# Designing a nanobody against a (2Fe-2S) ferredoxin domain-containing protein

The target is a (2Fe-2S) ferredoxin domain-containing protein from Eubacteriales.

Target sequence: MKFSVCVGSACHVKGSYNVLLTLRQLVEEYSLHDQVEVAQMFCDGECVEGVKVRIDDQEIVSLTGAGTRDFFFEKCGHLIEQQ

Starting nanobody, numbered sequentially rather than by an antibody scheme: QVKLEESGGGLVQAGGSLRLSCAASGSIFSIDIMGWFRQAPGKEREFVADIISPGGREYYADSVKGRFTIYRDNYKNTVYLQMNSLKPEDTAVYYCNAGSYDSPYVYWGQGTQVTVSS

Folding the sequences together gives this model.
């Protein structure tokens, strides 16, 4: 599983590195670094709802820093349970 | 304000090596992460590598793993990208970036050209 966090948007994107570093910290906390990759990406699209995150080179979601932990468990909770 | 200045770009033959440098100045105590992106003509800017200050884990794009090494000199607030086994596909303008956990700002350098001839 791969998350690509946008760091280059000129729109209402706030806290890109808050989202990025929170995801990376959770991957380390649950020892998922062999199964989950958290990368940066550059996006130049207009954005209204927060930090854009691409999932597995497919869908894009918008996250706030506050919503990042719940998002992680939604997407990666099954990987934690398989340990 | 943080100012980023890249250097070390140039022309190299395929299979060759280059080392890029990016020096940060200004309010550098707020920097938690430094990294590199690249942009080839007509393409989107893409992630290459990053490193979290200090003692942080290194992260790489799949296309450069095993060939590129990122490292950081905490003394000079400088990040380096050692690029080995270069391919024509690595031809791009390479941009340094920096940011912090608590700031909305992402800082970018002006870029340095890397050209890999076949």
């Amino acid at each position: 599983m791969k998350f690509s966090v946008c760091v280059g948007s000129a729109c209402h994107v706030k806290g890109s590195y808050n989202v990025l570093l929170t995801l990376r910290q959770l991957v380390e906390e649950y020892s998922l670094h062999d199964q989950v990759e958290v990368a940066q990406m550059f996006c130049d699209g207009e954005c209204v709802e927060g930090v854009k995150v691409r999932i597995d080179d497919q869908e894009i979601v918008s996250l706030t820093g506050a919503g990042t932990r719940d998002f992680f468990f939604e997407k990666c909770g099954h990987l934690i349970e398989q340990q | 304000q943080v100012k980023l200045e890249e250097s070390g770009g140039g022309l190299v033959q395929a299979g060759g090596s280059l080392r890029l440098s990016c020096a940060a100045s200004g309010s550098i105590f707020s920097i938690d992460i430094m990294g590199w992106f690249r942009q080839a003509p007509g393409k989107e800017r893409e992630f290459v590598a990053d490193i979290i200050s200090p003692g942080g884990r290194e992260y790489y794009a799949d296309s450069v793993k095993g060939r590129f090494t990122i490292y950081r000199d905490n003394y000079k607030n400088t990040v380096y990208l050692q690029m080995n086994s270069l391919k024509p596909e690595d031809t791009a303008v390479y941009y340094c970036n920096a940011g912090s956990y608590d700031s909305p700002y992402v800082y970018w350098g002006q870029g340095t050209q890397v050209t890999v001839s076949s």

Every structure and binding effect described here is a computational prediction, not a measurement.

## Round 1: N97W

What happens when Asn97, in the binder's CDR3 loop, becomes tryptophan?

Result: Computed binding goes down sharply. Asn97 hydrogen-bonds to the target's Tyr17 and Gln40, whereas the mutant cannot be placed reliably on the target. A small amide probably suits this polar spot in a way that a bulky indole cannot. The starting design remains the parent sequence, the best so far.

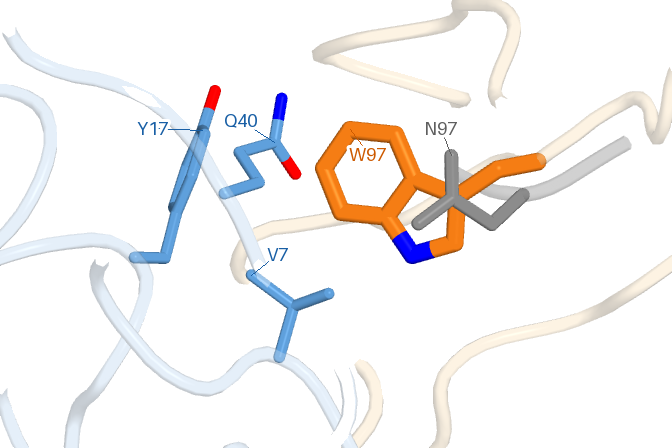
N97W beside target Val7, Tyr17 and Gln40, with the old side chain gray, the new one orange and target residues blue. Throughout, dashed lines are the polar contacts of just the one model drawn; the text counts only contacts that most of the models share.

## Round 2: D50W, Y59L, G99I

How does the binder fare with D50W and Y59L in CDR2, plus G99I in CDR3?

Result: The variant is far inferior by the score. In the parent sequence, Asp50 forms a salt bridge with target Arg24 and a hydrogen bond with Gln40. Binder Tyr59 rests against that arginine, and Gly99 grazes target Tyr17. No dependable pose emerges after mutation. Losing the salt bridge is a plausible cause, but the changes are not separated.

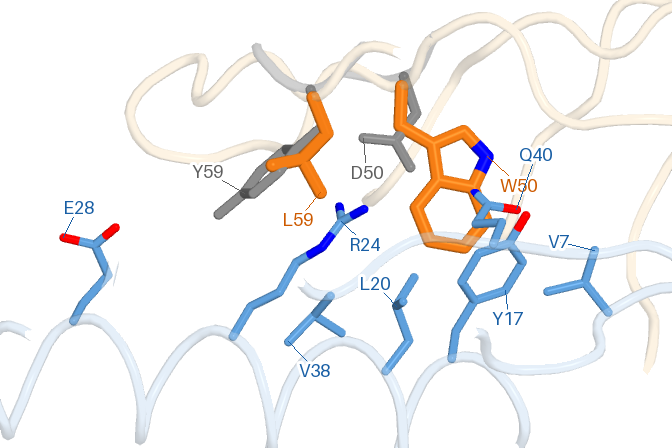
D50W and Y59L, overlaid on the parent's pose, near target Arg24, Glu28 and Gln40.

## Round 3: I52Y, Y101D, V106T

Suppose CDR2 takes I52Y while CDR3 takes Y101D and V106T. Which way does the prediction move?

Result: The combination is predicted to be strongly deleterious. Binder Ile52 originally contacts target Leu21, Tyr101 covers target Asn18 and Leu21, and Val106 meets target Val7 and Tyr17. The mutant's placement is uncertain. Added bulk at one position and polarity at the others may suit this largely nonpolar surface poorly.

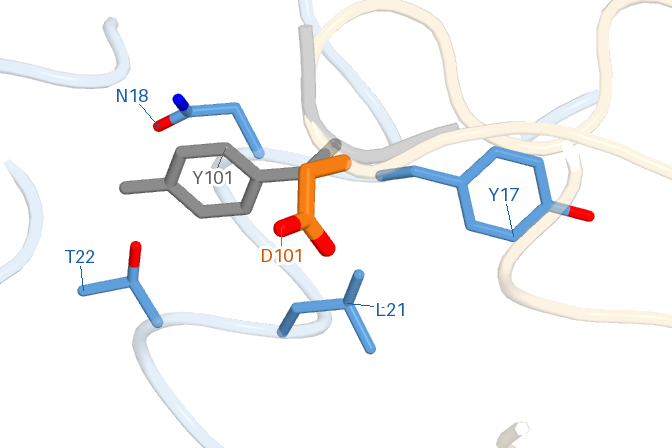
Y101D, superimposed on the parent's pose, with target Tyr17, Asn18, Leu21 and Thr22.

## Round 4: Y101K

What if Tyr101 alone changes, this time to lysine?

Result: Computed binding goes up, and Y101K enters the parent sequence. Lys101 keeps the tyrosine's contacts with target Asn18 and Leu21 and extends to Thr22. It also adds a backbone hydrogen bond with Asn18 and a hydrogen bond to Gln25. Its flexible hydrocarbon stem seems able to lie along the target helix while delivering a polar tip to a partner.

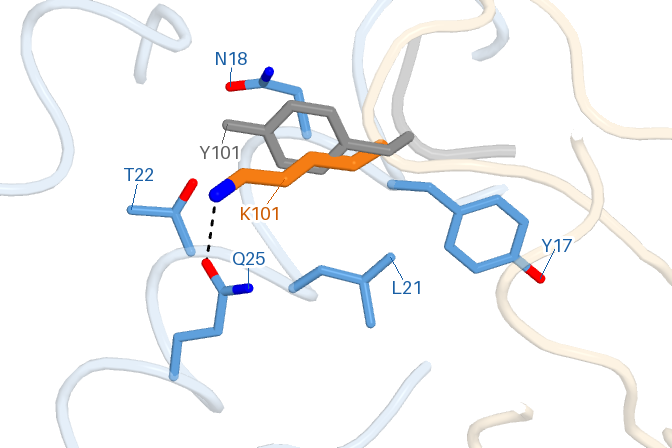
Y101K with target Asn18, Leu21, Thr22 and Gln25.

## Round 5: I33R, Y59D, Y105W

What comes of a mutation in each loop: I33R in CDR1, Y59D in CDR2 and Y105W in CDR3?

Result: By the score, this design is much inferior. In the parent sequence, Ile33 sits against target Tyr17 and Leu21, Tyr59 leans on target Arg24, and Tyr105 brushes target Lys14. The variant has no trustworthy binding geometry. Putting a charge into the nonpolar contact at position 33 could be costly, though the other mutations may contribute.

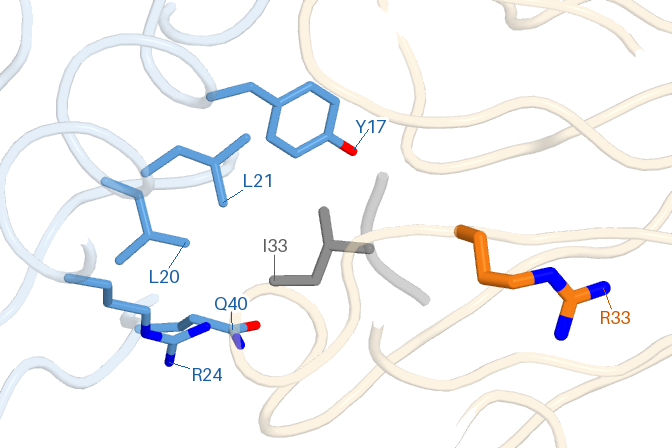
I33R among target Tyr17, Leu20, Leu21 and Arg24.

## Round 6: D32L, D50K

How does the binder respond to replacing two aspartates, through D32L in CDR1 and D50K in CDR2?

Result: Computed binding goes down steeply. Binder Asp32 only skims target Leu21, but Asp50 pairs with target Arg24 and bonds to Gln40. Lysine there would bring a positive charge toward the arginine. Repulsion is a reasonable inference, although the mutations come together and the modelled complex is too uncertain to show it.

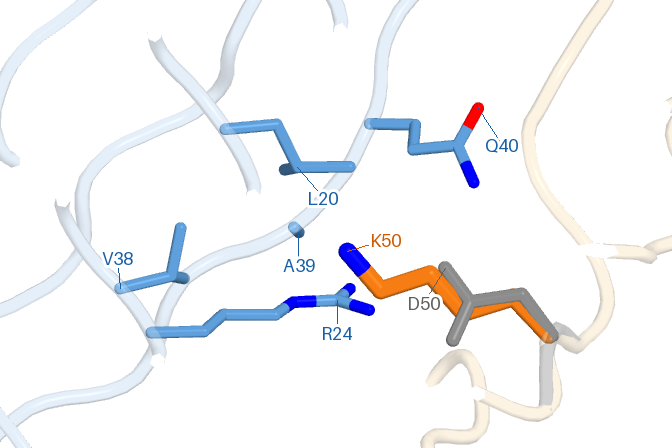
D50K, laid over the parent's pose, near target Leu20, Arg24 and Gln40.

## Round 7: S100K

Does a second lysine in CDR3, from S100K, make a difference?

Result: The mutation is predicted to be neutral and is not kept. Ser100 has only glancing contact with target Tyr17, Asn18 and Leu21, and Lys100 merely grazes Tyr17. Elsewhere, binder Pro104 gains contact with target Val13, and binder Val106 with target His12. Extra contacts evidently need not bring a predicted gain.

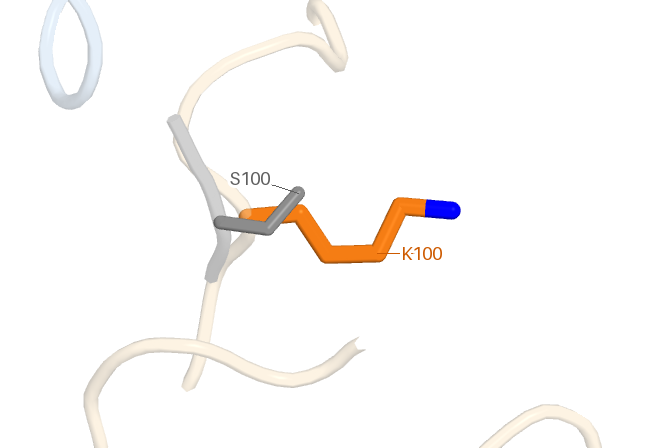
S100K, with no target residue near enough to draw.

## Round 8: I33V, K101S, V106F

What is the net effect of shrinking two side chains, with I33V and K101S, and enlarging another, with V106F?

Result: The variant is inferior by the score. Phe106 spreads across target Val7, Ser16, Tyr17, Leu20 and Gln40, where the parent's valine meets only Tyr17. However, Val33 loses target Leu21, and Ser101 gives up the lysine's contacts along the helix. Target Tyr17 also switches its hydrogen bond from binder Asn97 to Asp32. These losses may outweigh whatever the ring adds.

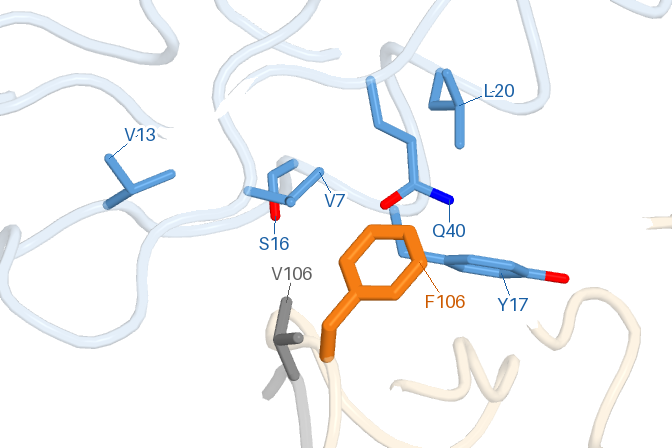
V106F with target Val7, Ser16, Tyr17, Leu20 and Gln40.

## Round 9: P54G

What follows when rigid Pro54 in the binder's CDR2 becomes flexible glycine?

Result: Computed binding stays about level. Neither residue makes a lasting contact with the target, and this parent sequence appears to tolerate the added backbone freedom. Proline is retained.

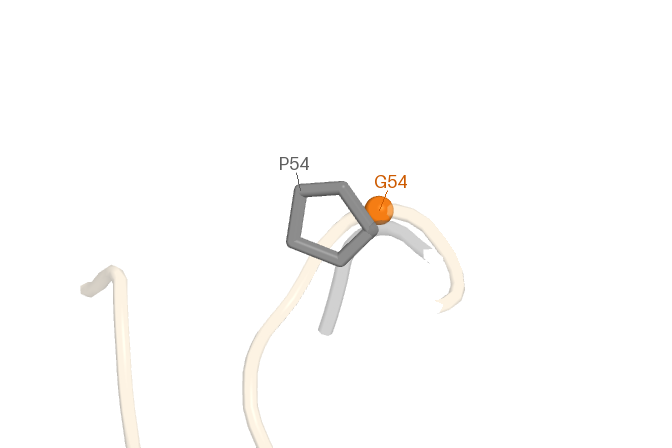
P54G, with no target residue within drawing distance.

## Round 10: I33M

How does methionine compare with isoleucine at binder position 33?

Result: I33M is predicted to be deleterious. Met33 keeps target Tyr17 and reaches Leu20 and Gln40, but lets go of Leu21. Binder Val106 also picks up target His12. Since both side chains are hydrophobic, shape is the likelier issue: branched isoleucine may fit between Tyr17 and Leu21 better than a longer, floppier chain.

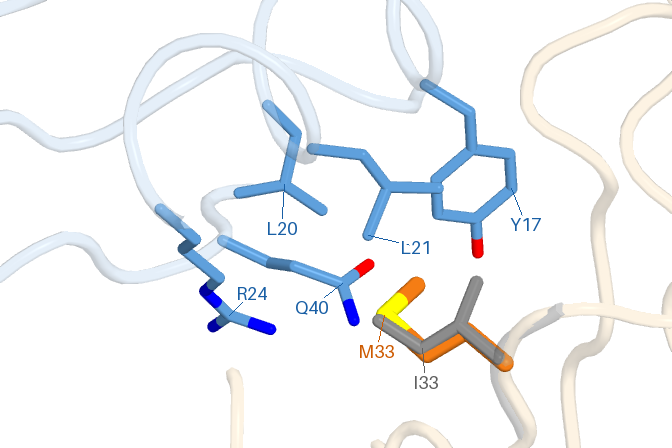
I33M beside target Tyr17, Leu20, Leu21 and Gln40.

## Round 11: R57T, Y59E, N97T

Where do R57T and Y59E in CDR2, together with N97T in CDR3, take the design?

Result: It is far inferior by the score. The mutations replace Arg57, which forms a salt bridge with target Glu28, Tyr59, which lies against target Arg24, and Asn97, which bonds to target Tyr17 and Gln40. No reliable complex is predicted. A more negative CDR2 may be unwelcome near Glu28, but no single mutation can be blamed.

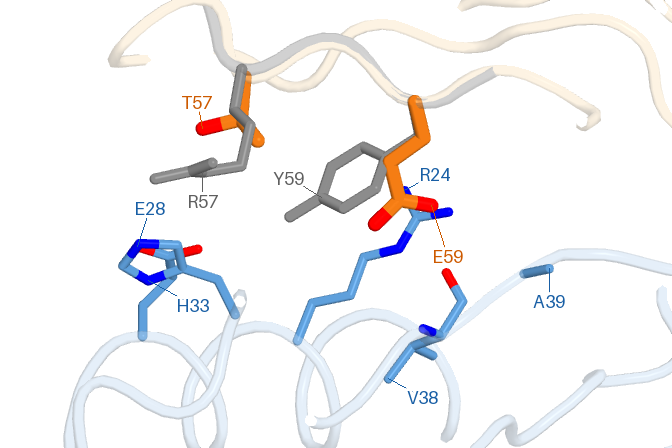
Y59E and R57T, overlaid on the parent's pose, with target Arg24, Glu28 and Ala39.

## Round 12: I33Y

And what of an aromatic ring at binder position 33, through I33Y?

Result: Computed binding goes down a long way. Tyr33 contacts target Tyr17 but not Leu21, and the binder moves. Its Asp32 settles against Tyr17, its Asn97 loses the hydrogen bond to that residue, and its Lys101 stops packing against target Asn18 and Leu21. The ring seems too large for the original fit. Like valine and methionine, it misses Leu21.

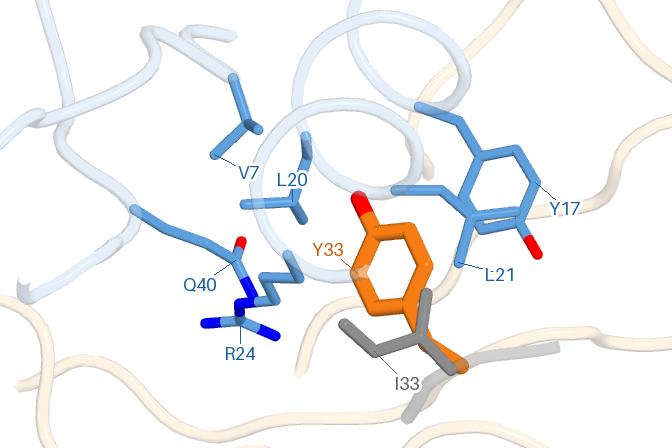
I33Y among target Tyr17, Leu20, Leu21 and Gln40.

## Round 13: E58T, Y59L, A98S

What should we expect from E58T and Y59L in CDR2, combined with A98S in CDR3?

Result: The design is superior by the score, and all three mutations join the parent sequence. Leu59 rests on target Glu37 and Ala39 in a strand, whereas tyrosine lay on Arg24. Binder position 58 stays out of steady contact, and position 98 still just brushes target Tyr17. A close approach of like charges, binder Asp62 and target Glu37, disappears.

New packing and reduced repulsion could both help, but the credit belongs to the set. Y59L also appears in round 2, so a losing combination need not condemn each of its members.

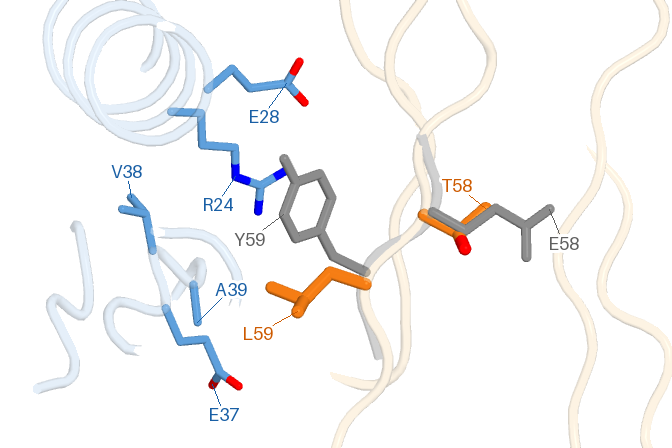
Y59L and E58T near target Arg24, Glu37 and Ala39.

## Round 14: D50W, S98M, P104G

How does this parent sequence take D50W alongside the CDR3 mutations S98M and P104G?

Result: The set is predicted to be highly deleterious. It removes the Asp50 carboxylate that engages target Arg24 and Gln40, and enlarges Ser98 beside target Tyr17. It also replaces Pro104, which here touches target Lys14 and shares a backbone hydrogen bond with Gly15. The variant cannot be positioned with confidence. Loss of Asp50 is again a suspect, though not an isolated one.

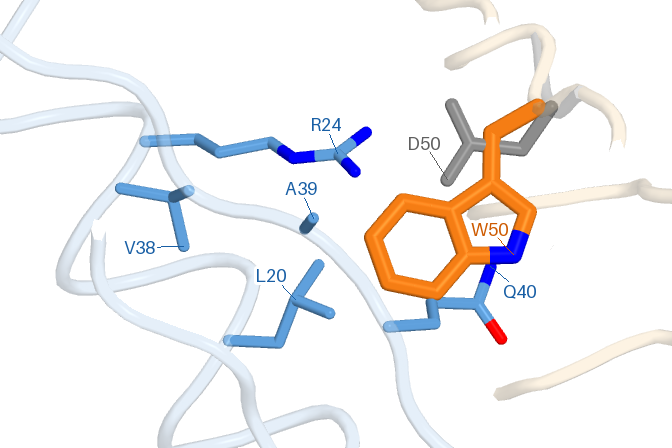
D50W, superimposed on the parent's pose, with target Leu20, Arg24 and Gln40.

## Round 15: P54G

What does P54G do when applied to the current parent sequence?

Result: This time computed binding goes down sharply. Position 54 still has no persistent target contact, yet the binder shifts and its Pro104 loses the backbone hydrogen bond with target Gly15. Local contacts do not explain the difference from round 9. A mutation's predicted effect can depend on the sequence around it.

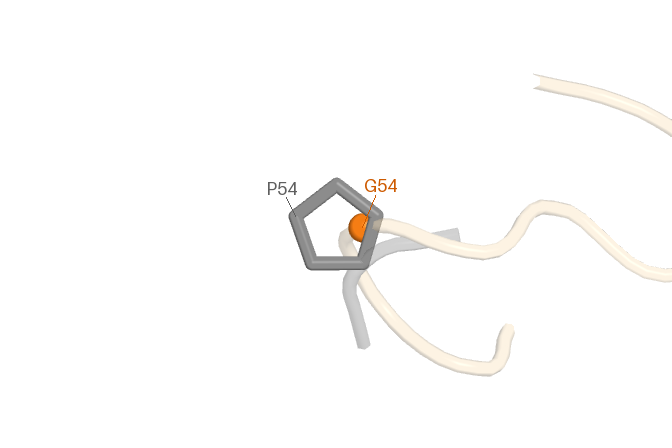
P54G, with the parent binder laid onto the variant's pose and no target residue close enough to draw.

## Round 16: I52T

What happens if Ile52 in the binder's CDR2 becomes threonine?

Result: The mutant is much inferior by the score. Ile52 makes a nonpolar contact with target Leu21, and with Thr52 no convincing pose is found. Threonine keeps the branching but is shorter and carries a hydroxyl, so it probably covers the leucine less well.

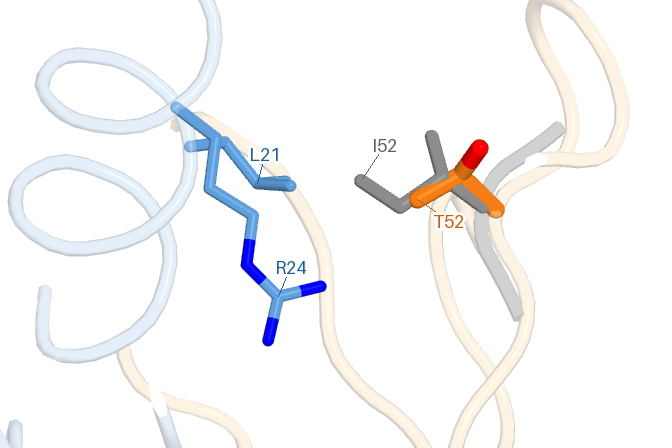
I52T, overlaid on the parent's pose, beside target Leu21 and Arg24.

## Round 17: I31L, Y105T

How do I31L in CDR1 and Y105T in CDR3 play out together?

Result: The pair is predicted to be beneficial and is carried forward. Neither residue at position 31 steadily contacts the target. Tyr105 lay against target Lys14, while Thr105 only skims His12. Binder Lys101 gains a backbone-to-backbone hydrogen bond with target Asn18, and Val106 gains contact with target His12, while Pro104 loses its bond to target Gly15. CDR3 may settle more favorably around the smaller residue, but neither mutation is tested alone.

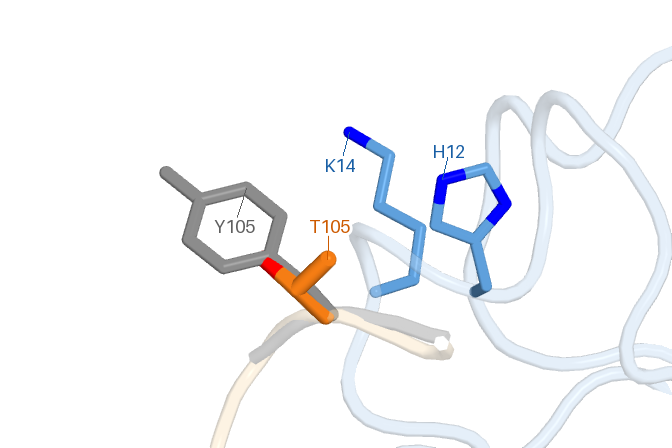
Y105T with target His12 and Lys14.

## Round 18: D50G, L59E

What if CDR2 loses an acidic residue through D50G and gains one through L59E?

Result: Computed binding goes down heavily, and the parent sequence stands. Glycine cannot reproduce Asp50's side-chain bonds to target Arg24 and Gln40. Glutamate would put a negative charge where Leu59 meets target Glu37 and Ala39. Either could be responsible, since the variant yields no reliable pose to inspect.

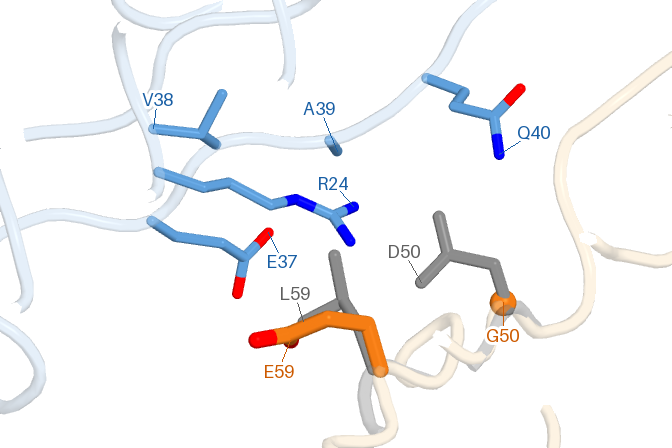
L59E and D50G, laid over the parent's pose, near target Arg24, Glu37, Ala39 and Gln40.

## What this target wants from a binder

The best design comes from round 17 and is far superior to the start by the score. It carries I31L, E58T, Y59L, A98S, Y101K and Y105T, and its interface is predicted with confidence.

Final sequence: QVKLEESGGGLVQAGGSLRLSCAASGSIFSLDIMGWFRQAPGKEREFVADIISPGGRTLYADSVKGRFTIYRDNYKNTVYLQMNSLKPEDTAVYYCNSGSKDSPTVYWGQGTQVTVSS

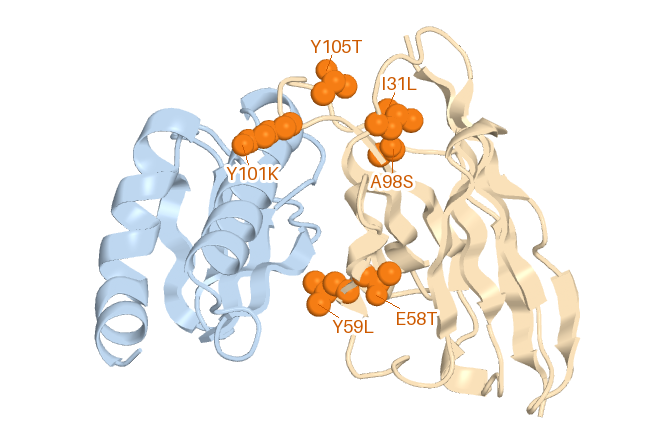
The final complex, with the target pale blue, the binder pale orange and side chains that differ from the start as orange spheres.

The predictions favor nonpolar packing combined with well-matched polar partners. The binder's framework supplies much of the packing, though it is never mutated here: Phe37, Arg45, Phe47 and Trp108 together cover target Val7 and the stretch from Gln40 to Phe42. In the loops, Ile33 spans target Tyr17 and Leu21, and Val106 meets target His12 and Tyr17. Isoleucine is also favored over threonine at binder position 52, although it is not among the final design's main contacts.

On the polar side, the favored design keeps an acidic Asp50 for target Arg24 and Gln40, a basic Arg57 for target Glu28, and the small amide of Asn97 for target Tyr17 and Gln40. A long, polar-tipped Lys101 follows the target helix from Asn18 to Gln25, and an uncharged Leu59 lies by target Glu37 and Ala39.

Single mutations argue against methionine or tyrosine at binder position 33, tryptophan at 97 and, depending on the background, glycine at 54. Combined mutations suggest, less directly, that the predictions also disfavor replacing Asp50 or putting an acid at position 59. Throughout, they appear to reward fit and chemical match more than a wider spread of contacts.